The starting design is an 88-residue minibinder that lays two of its strands against the target, a flagellar FlbD family protein from Desulfatiglans.

Target sequence: MIEVVLLDNSKMWLNPLHIFSIRSKPDTVITFTTKQTLTVRDSVQELCRKIDDYFRFINLGQGVSVEQDTEESTKPSLIKQTV

Starting design: GIKFRAKMRRRGGIFYFILEIEDPDGNPYFFILKGKTRKELDEQMEEAEEIIREDMGEENEEEVEEVIEKIKEAMEKLLDEMLKLLSQ

The binder's third strand pairs backbone to backbone with target Phe20 and Ile22, and its first strand runs along target Val64 to Gln68. Its first helix covers target Phe20 and forms salt bridges with target Arg23 and Lys35. All structures and binding changes here are computed, not measured. Each round makes several replacements in the current lead, initially this design.

Round 1 changes arginine 9 to methionine, arginine 10 to serine, isoleucine 51 to glutamate and leucine 78 to lysine, with a neutral predicted influence on binding. The pose shifts, and binder Glu51 gains a salt bridge to target Arg23 while position 78 leaves target Val64 to Val66. Gain and loss may cancel, and a tie leaves the lead unchanged.

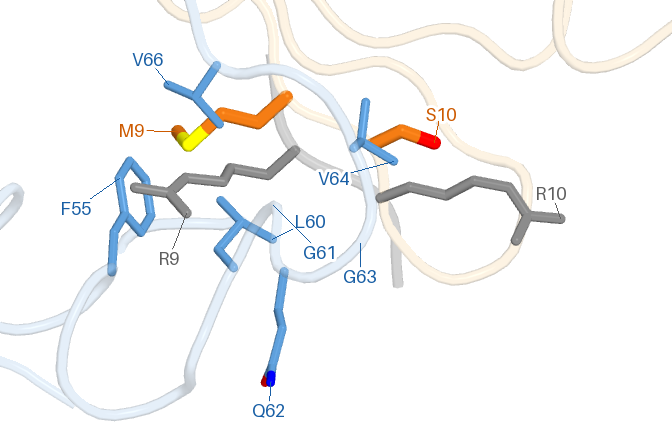
Arginine 9 to methionine and arginine 10 to serine near target Leu60 and Gly61, with old side chains gray, new ones orange and target residues blue. Here and below, any dashes link polar atoms that lie close in one sampled model; the text goes by what most predictions agree on, which may be fewer bonds.

Round 2 changes arginine 9 to tyrosine, arginine 11 to valine, proline 28 to glutamate and lysine 34 to arginine. The variant is predicted to bind as favorably as the current lead. Binder Tyr9 reaches target Asp52 and Phe55, and binder Arg34 adds a hydrogen bond to the backbone of target Leu17, without net benefit.

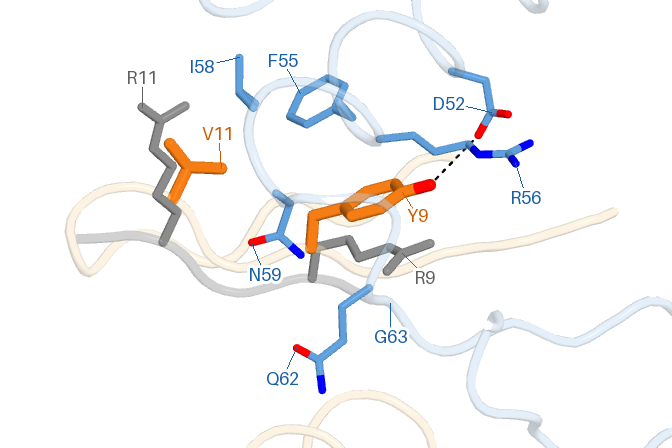
Arginine 9 to tyrosine and arginine 11 to valine near target Asp52, Phe55 and Ile58.

Round 3 changes phenylalanine 30 to leucine, isoleucine 32 to valine, glutamate 47 to leucine and glutamate 54 to serine. Predicted binding is preserved. These positions give up contacts with target Ile51, Phe55 and Lys35, but the strand pairing survives, which may explain the tolerance.

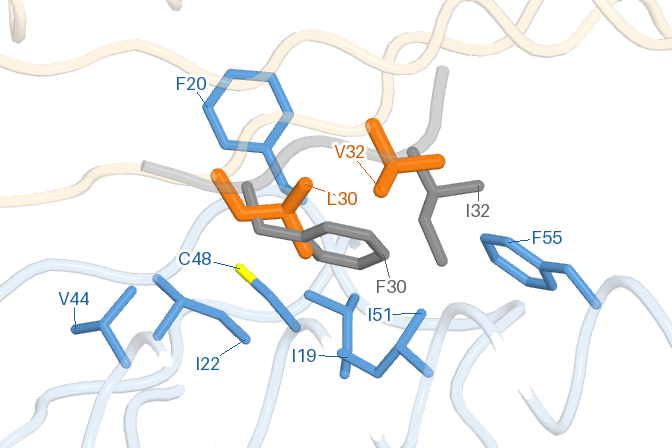
Phenylalanine 30 to leucine and isoleucine 32 to valine near target Phe20 and Ile22.

In round 4, phenylalanine 4 to leucine, methionine 8 to leucine and phenylalanine 31 to tryptophan are predicted to make the design bind worse, and are discarded. Binder Trp31 keeps the old contacts, but positions 4 and 8 lose their backbone hydrogen bonds to target Gln68 and Val64, suggesting a loosened first strand.

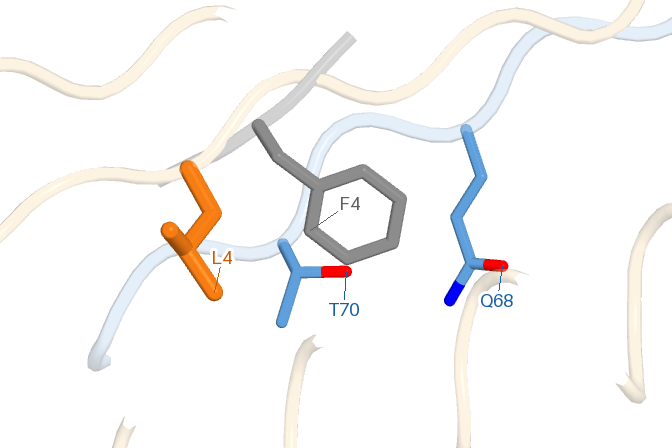
Phenylalanine 4 to leucine near target Gln68 and Thr70.

Round 5 changes tyrosine 29 to glutamate, isoleucine 32 to methionine, isoleucine 51 to tyrosine and aspartate 55 to tryptophan. Computed binding strength holds level. The salt bridge to target Arg23 passes from binder position 55 to Glu29, so this arginine may accept a partner from either helix or strand.

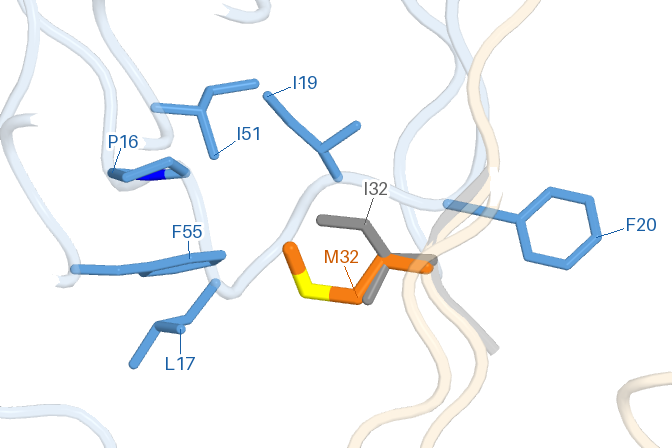
Isoleucine 32 to methionine near target Phe20 and Phe55.

Round 6 changes arginine 9, tyrosine 16 and aspartate 55 each to asparagine. Should these be adopted, the target is expected to be held more weakly. The pose shifts, the shorter side chains at binder positions 9 and 16 leave target Leu60, and uncharged binder Asn55 cannot keep the salt bridge to target Arg23.

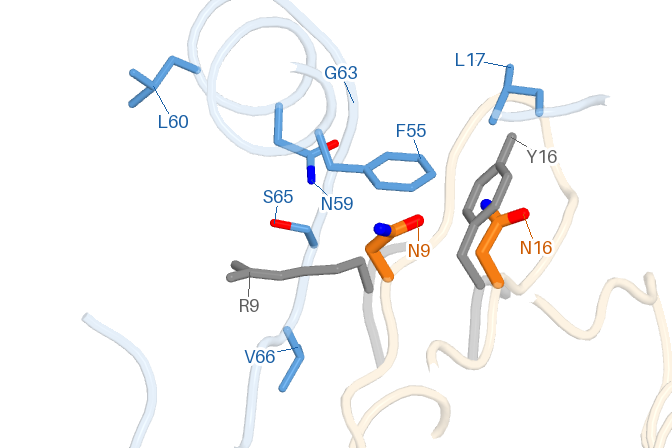
Arginine 9 and tyrosine 16 to asparagine near target Leu17 and Leu60.

In round 7, methionine 8 to tryptophan, glutamate 20 to lysine, glutamate 47 to methionine and alanine 48 to glutamate together disfavor predicted binding. Binder Lys20 gains a salt bridge to target Asp52, apparently too little to offset losses that include the backbone bond to target Val64 and the bridge to target Lys35.

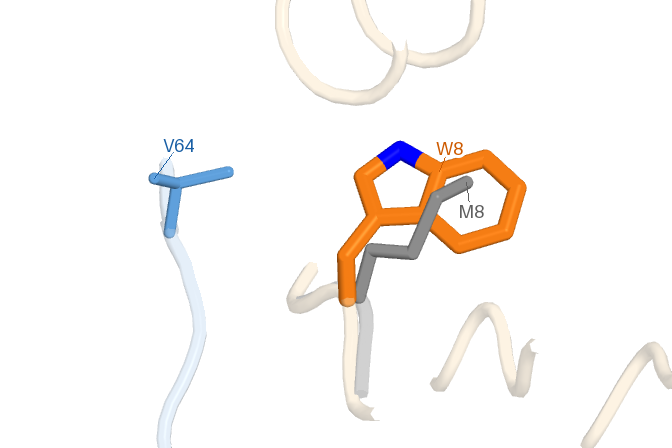
Methionine 8 to tryptophan near target Val64.

Round 8 changes lysine 7 to tyrosine, tyrosine 29 to histidine, glutamine 44 to tyrosine and glutamate 54 to lysine. The modelled variant binds far less favorably than the current lead, still the starting design. Binder His29 only grazes target Arg23, where tyrosine rested against it. The pose also shifts, taking binder Ile18 and Ile32 off target Phe55, a loss of hydrophobic contact that may contribute.

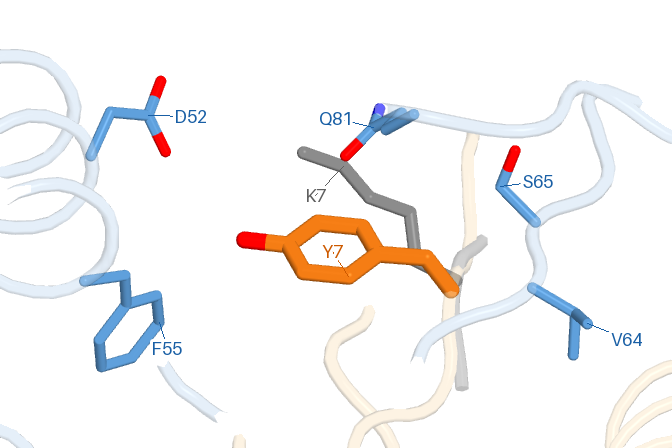
Lysine 7 to tyrosine near target Ser65.

Round 9 changes arginine 5 to glutamate, isoleucine 18 to asparagine, lysine 77 to arginine and leucine 78 to glutamine. Predicted binding is improved, and this variant becomes the current lead. Binder Glu5 gives up arginine's salt bridge to target Glu67 and hydrogen-bonds to target Gln68. Binder Arg77 forms a salt bridge with target Asp69, to which binder Gln78 donates a hydrogen bond that leucine's side chain cannot make. In the shifted pose, binder Arg9 reaches target Asp52 and Phe55. The gain may come from this whole rearrangement.

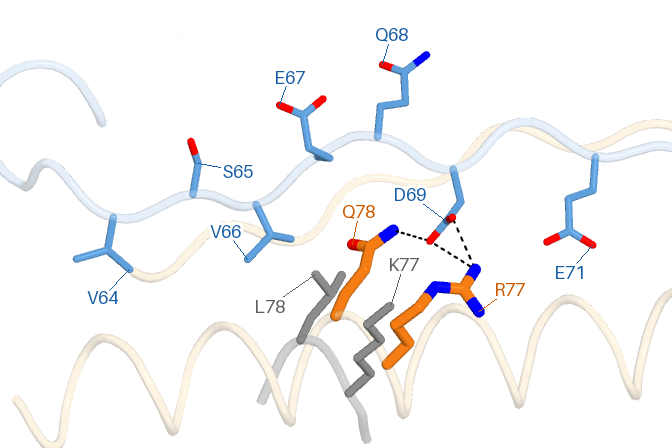
Leucine 78 to glutamine and lysine 77 to arginine near target Val66 and Asp69.

In round 10, arginine 10 to leucine, tyrosine 16 to phenylalanine, isoleucine 51 to aspartate and glutamate 66 to leucine are predicted to make the design bind worse. Binder Asp51 gains a salt bridge to target Arg23, but position 66 leaves target Ser73 and binder Phe4 loses its backbone bond to target Glu71. Weakened strand pairing is again a plausible cause.

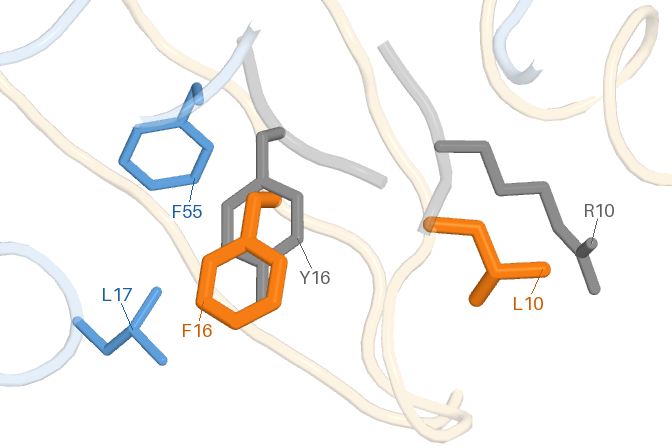
Tyrosine 16 to phenylalanine and arginine 10 to leucine near target Leu17 and Phe55.

Round 11 changes alanine 6 to serine, arginine 11 to leucine and lysine 34 to arginine. Computed binding strength grows, and all three replacements join the current lead. Where arginine met only target Ile58, binder Leu11 lies against target Phe55, Ile58 and Asn59, a largely hydrophobic patch suited to leucine. Binder Arg34, richer in hydrogen-bond donors than lysine, engages the target backbone at Leu17 as well as Ile19, while position 6 loses its backbone bond to target Asp69. Since Arg34 also appears in the neutral round 2, Leu11 may matter more, though neither is tested alone.

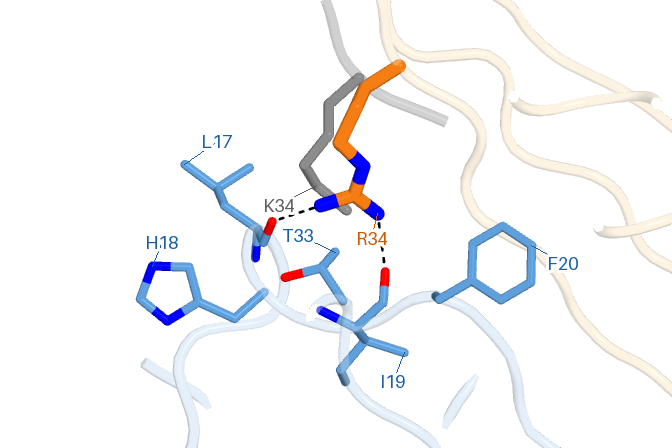
Lysine 34 to arginine near target Leu17, Ile19 and Thr33.

Round 12 changes phenylalanine 30 to tryptophan, aspartate 55 to proline and lysine 70 to arginine. With these, the target is expected to be held far more weakly. Binder Trp30 touches the same residues as phenylalanine, whereas binder Pro55 loses the salt bridge to target Arg23 and, lacking a backbone amide hydrogen, may disturb its helix.

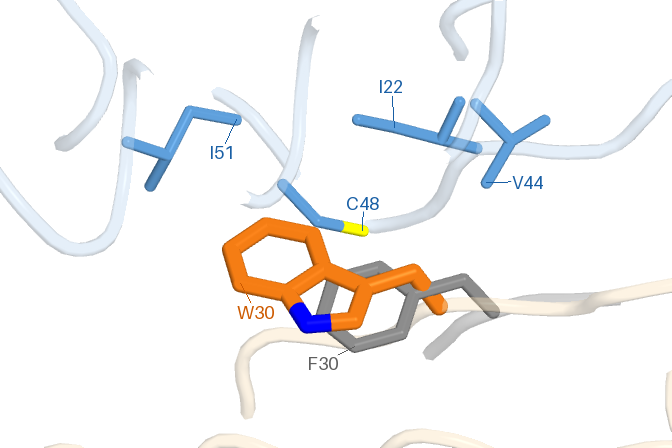
Phenylalanine 30 to tryptophan near target Ile22, Cys48 and Ile51.

In round 13, leucine 11 to glutamine, glutamine 44 to leucine and glutamate 47 to serine strongly disfavor predicted binding. Binder Gln11 retains only target Ile58, the salt bridge to target Lys35 disappears, and binder Arg34 loses its hold on the target backbone. Undoing the contacts gained in round 11 probably contributes.

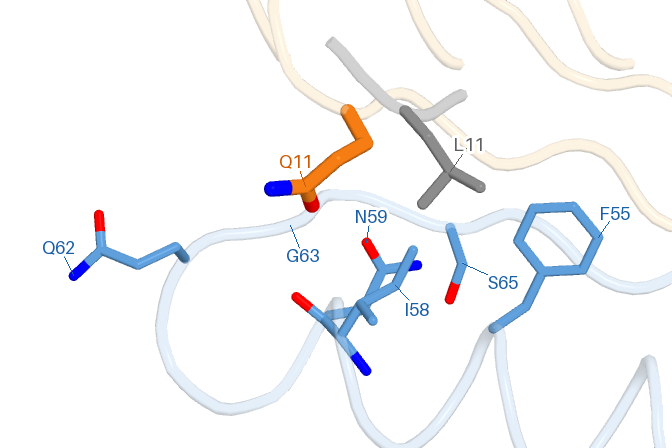
Leucine 11 to glutamine near target Phe55, Ile58 and Asn59.

Round 14 changes glutamate 5 to serine, tyrosine 16 to leucine and glutamate 47 to phenylalanine. The variant is predicted to bind less favorably than the current lead. Binder Ser5 removes a like-charge encounter with target Glu71 but also the packing there. Binder Leu16 keeps tyrosine's partners, while binder Phe47 cannot form a salt bridge with target Lys35.

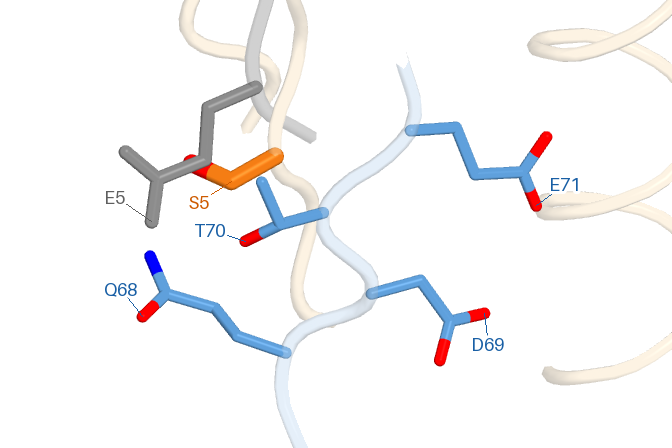
Glutamate 5 to serine near target Gln68 to Glu71.

Round 15 changes serine 6 to alanine, glutamate 20 to leucine and glutamate 62 to lysine. Predicted binding is preserved, and the lead stands. Binder position 20 eases away from target Cys48, and the other two have little or no contact either way, suggesting that Ser6 adds little in round 11.

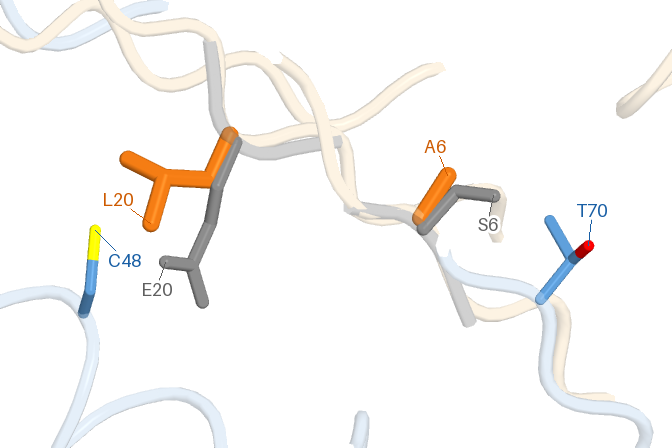
Serine 6 to alanine and glutamate 20 to leucine near target Thr70 and Cys48.

In round 16, phenylalanine 4 to tryptophan, arginine 9 to glutamate and glutamine 44 to methionine are predicted to make the design bind worse. The pose shifts, and binder position 4 no longer pairs with target Glu72. Reversing the charge at binder position 9 removes salt bridges to target Asp52 and Glu67, acids that are better matched by a cation.

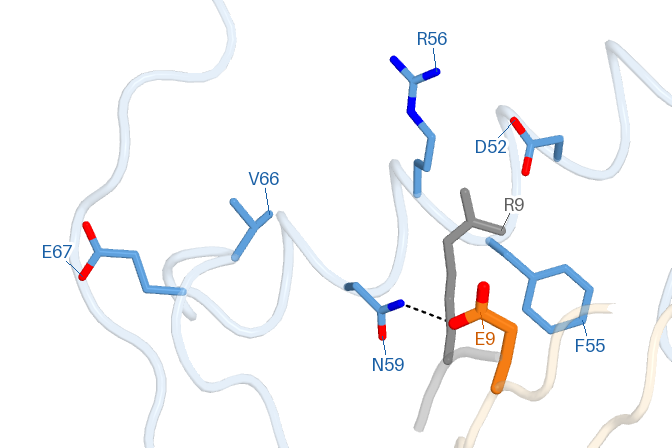
Arginine 9 to glutamate near target Asp52, Phe55 and Glu67.

Round 17 changes phenylalanine 4 to asparagine, lysine 7 to glycine and glutamate 69 to histidine. Computed binding strength shrinks. Binder position 4 again loses its pairing with target Glu72, while binder Gly7 forfeits a salt bridge to target Asp52 and may make the strand too flexible. Binder position 69 stays outside the interface.

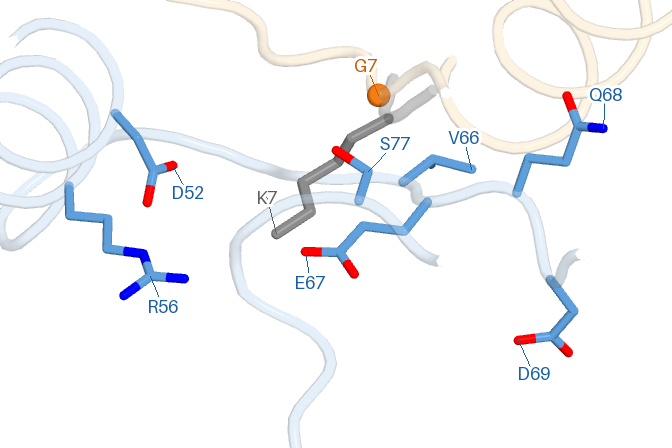
Lysine 7 to glycine near target Asp52 and Glu67.

Round 18 changes phenylalanine 30 to tryptophan, arginine 34 to lysine, glutamate 47 to arginine and glutamate 81 to aspartate. Should these be adopted, the predicted hold on the target is far weaker. Binder Lys34 drops the hydrogen bond to target Leu17, and binder Arg47 loses the bridge to target Lys35. Binder Trp30 again accompanies a large decline, although its unchanged contacts offer no explanation.

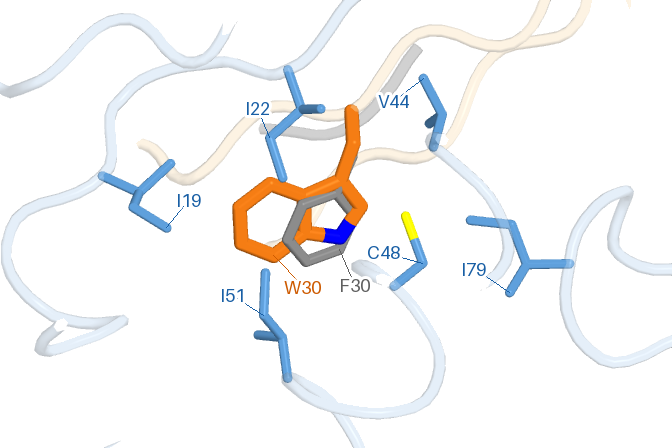
Phenylalanine 30 to tryptophan near target Ile22, Val44 and Cys48.

The best design carries the replacements of rounds 9 and 11. It is predicted to bind far better than the start, with a confidently modelled interface.

Final design: GIKFESKMRRLGGIFYFNLEIEDPDGNPYFFILRGKTRKELDEQMEEAEEIIREDMGEENEEEVEEVIEKIKEAMERQLDEMLKLLSQ

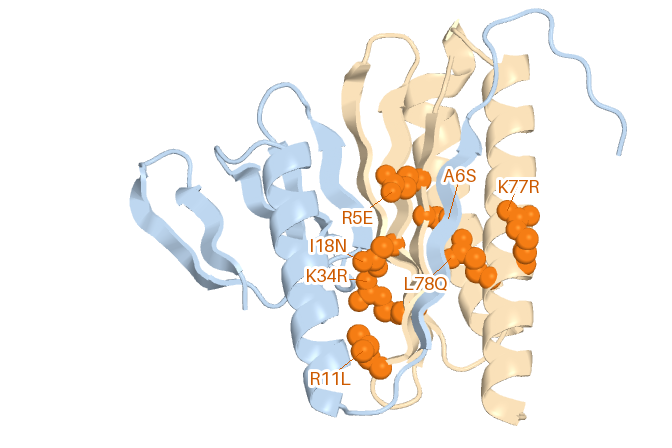
The final complex, with the target pale blue, the binder pale orange and side chains that differ from the start as orange spheres.

Because replacements come in groups, preferences at single positions remain inferences. The predictions favor a binder that pairs with two target segments, through binder Phe30 and Ile32 at target Ile22 and Phe20, and through binder Phe4 at target Glu72. Around these anchors they favor hydrophobic Leu11 and aromatic Tyr16 against target Phe55, positive Lys7 and Arg9 by target Asp52, and Arg34 donating hydrogen bonds to the target backbone. On the binder's helices, they favor polar Gln78 near target Gln68 and acidic partners for target Arg23 and Lys35, although the Lys35 bridge is dispensable in round 3.

The predictions argue against replacing binder Phe4 or Tyr16, and against glycine at binder position 7, glutamate at 9, glutamine at 11, tryptophan at 30 or proline at 55. They also disfavor a new salt bridge gained at the cost of strand pairing.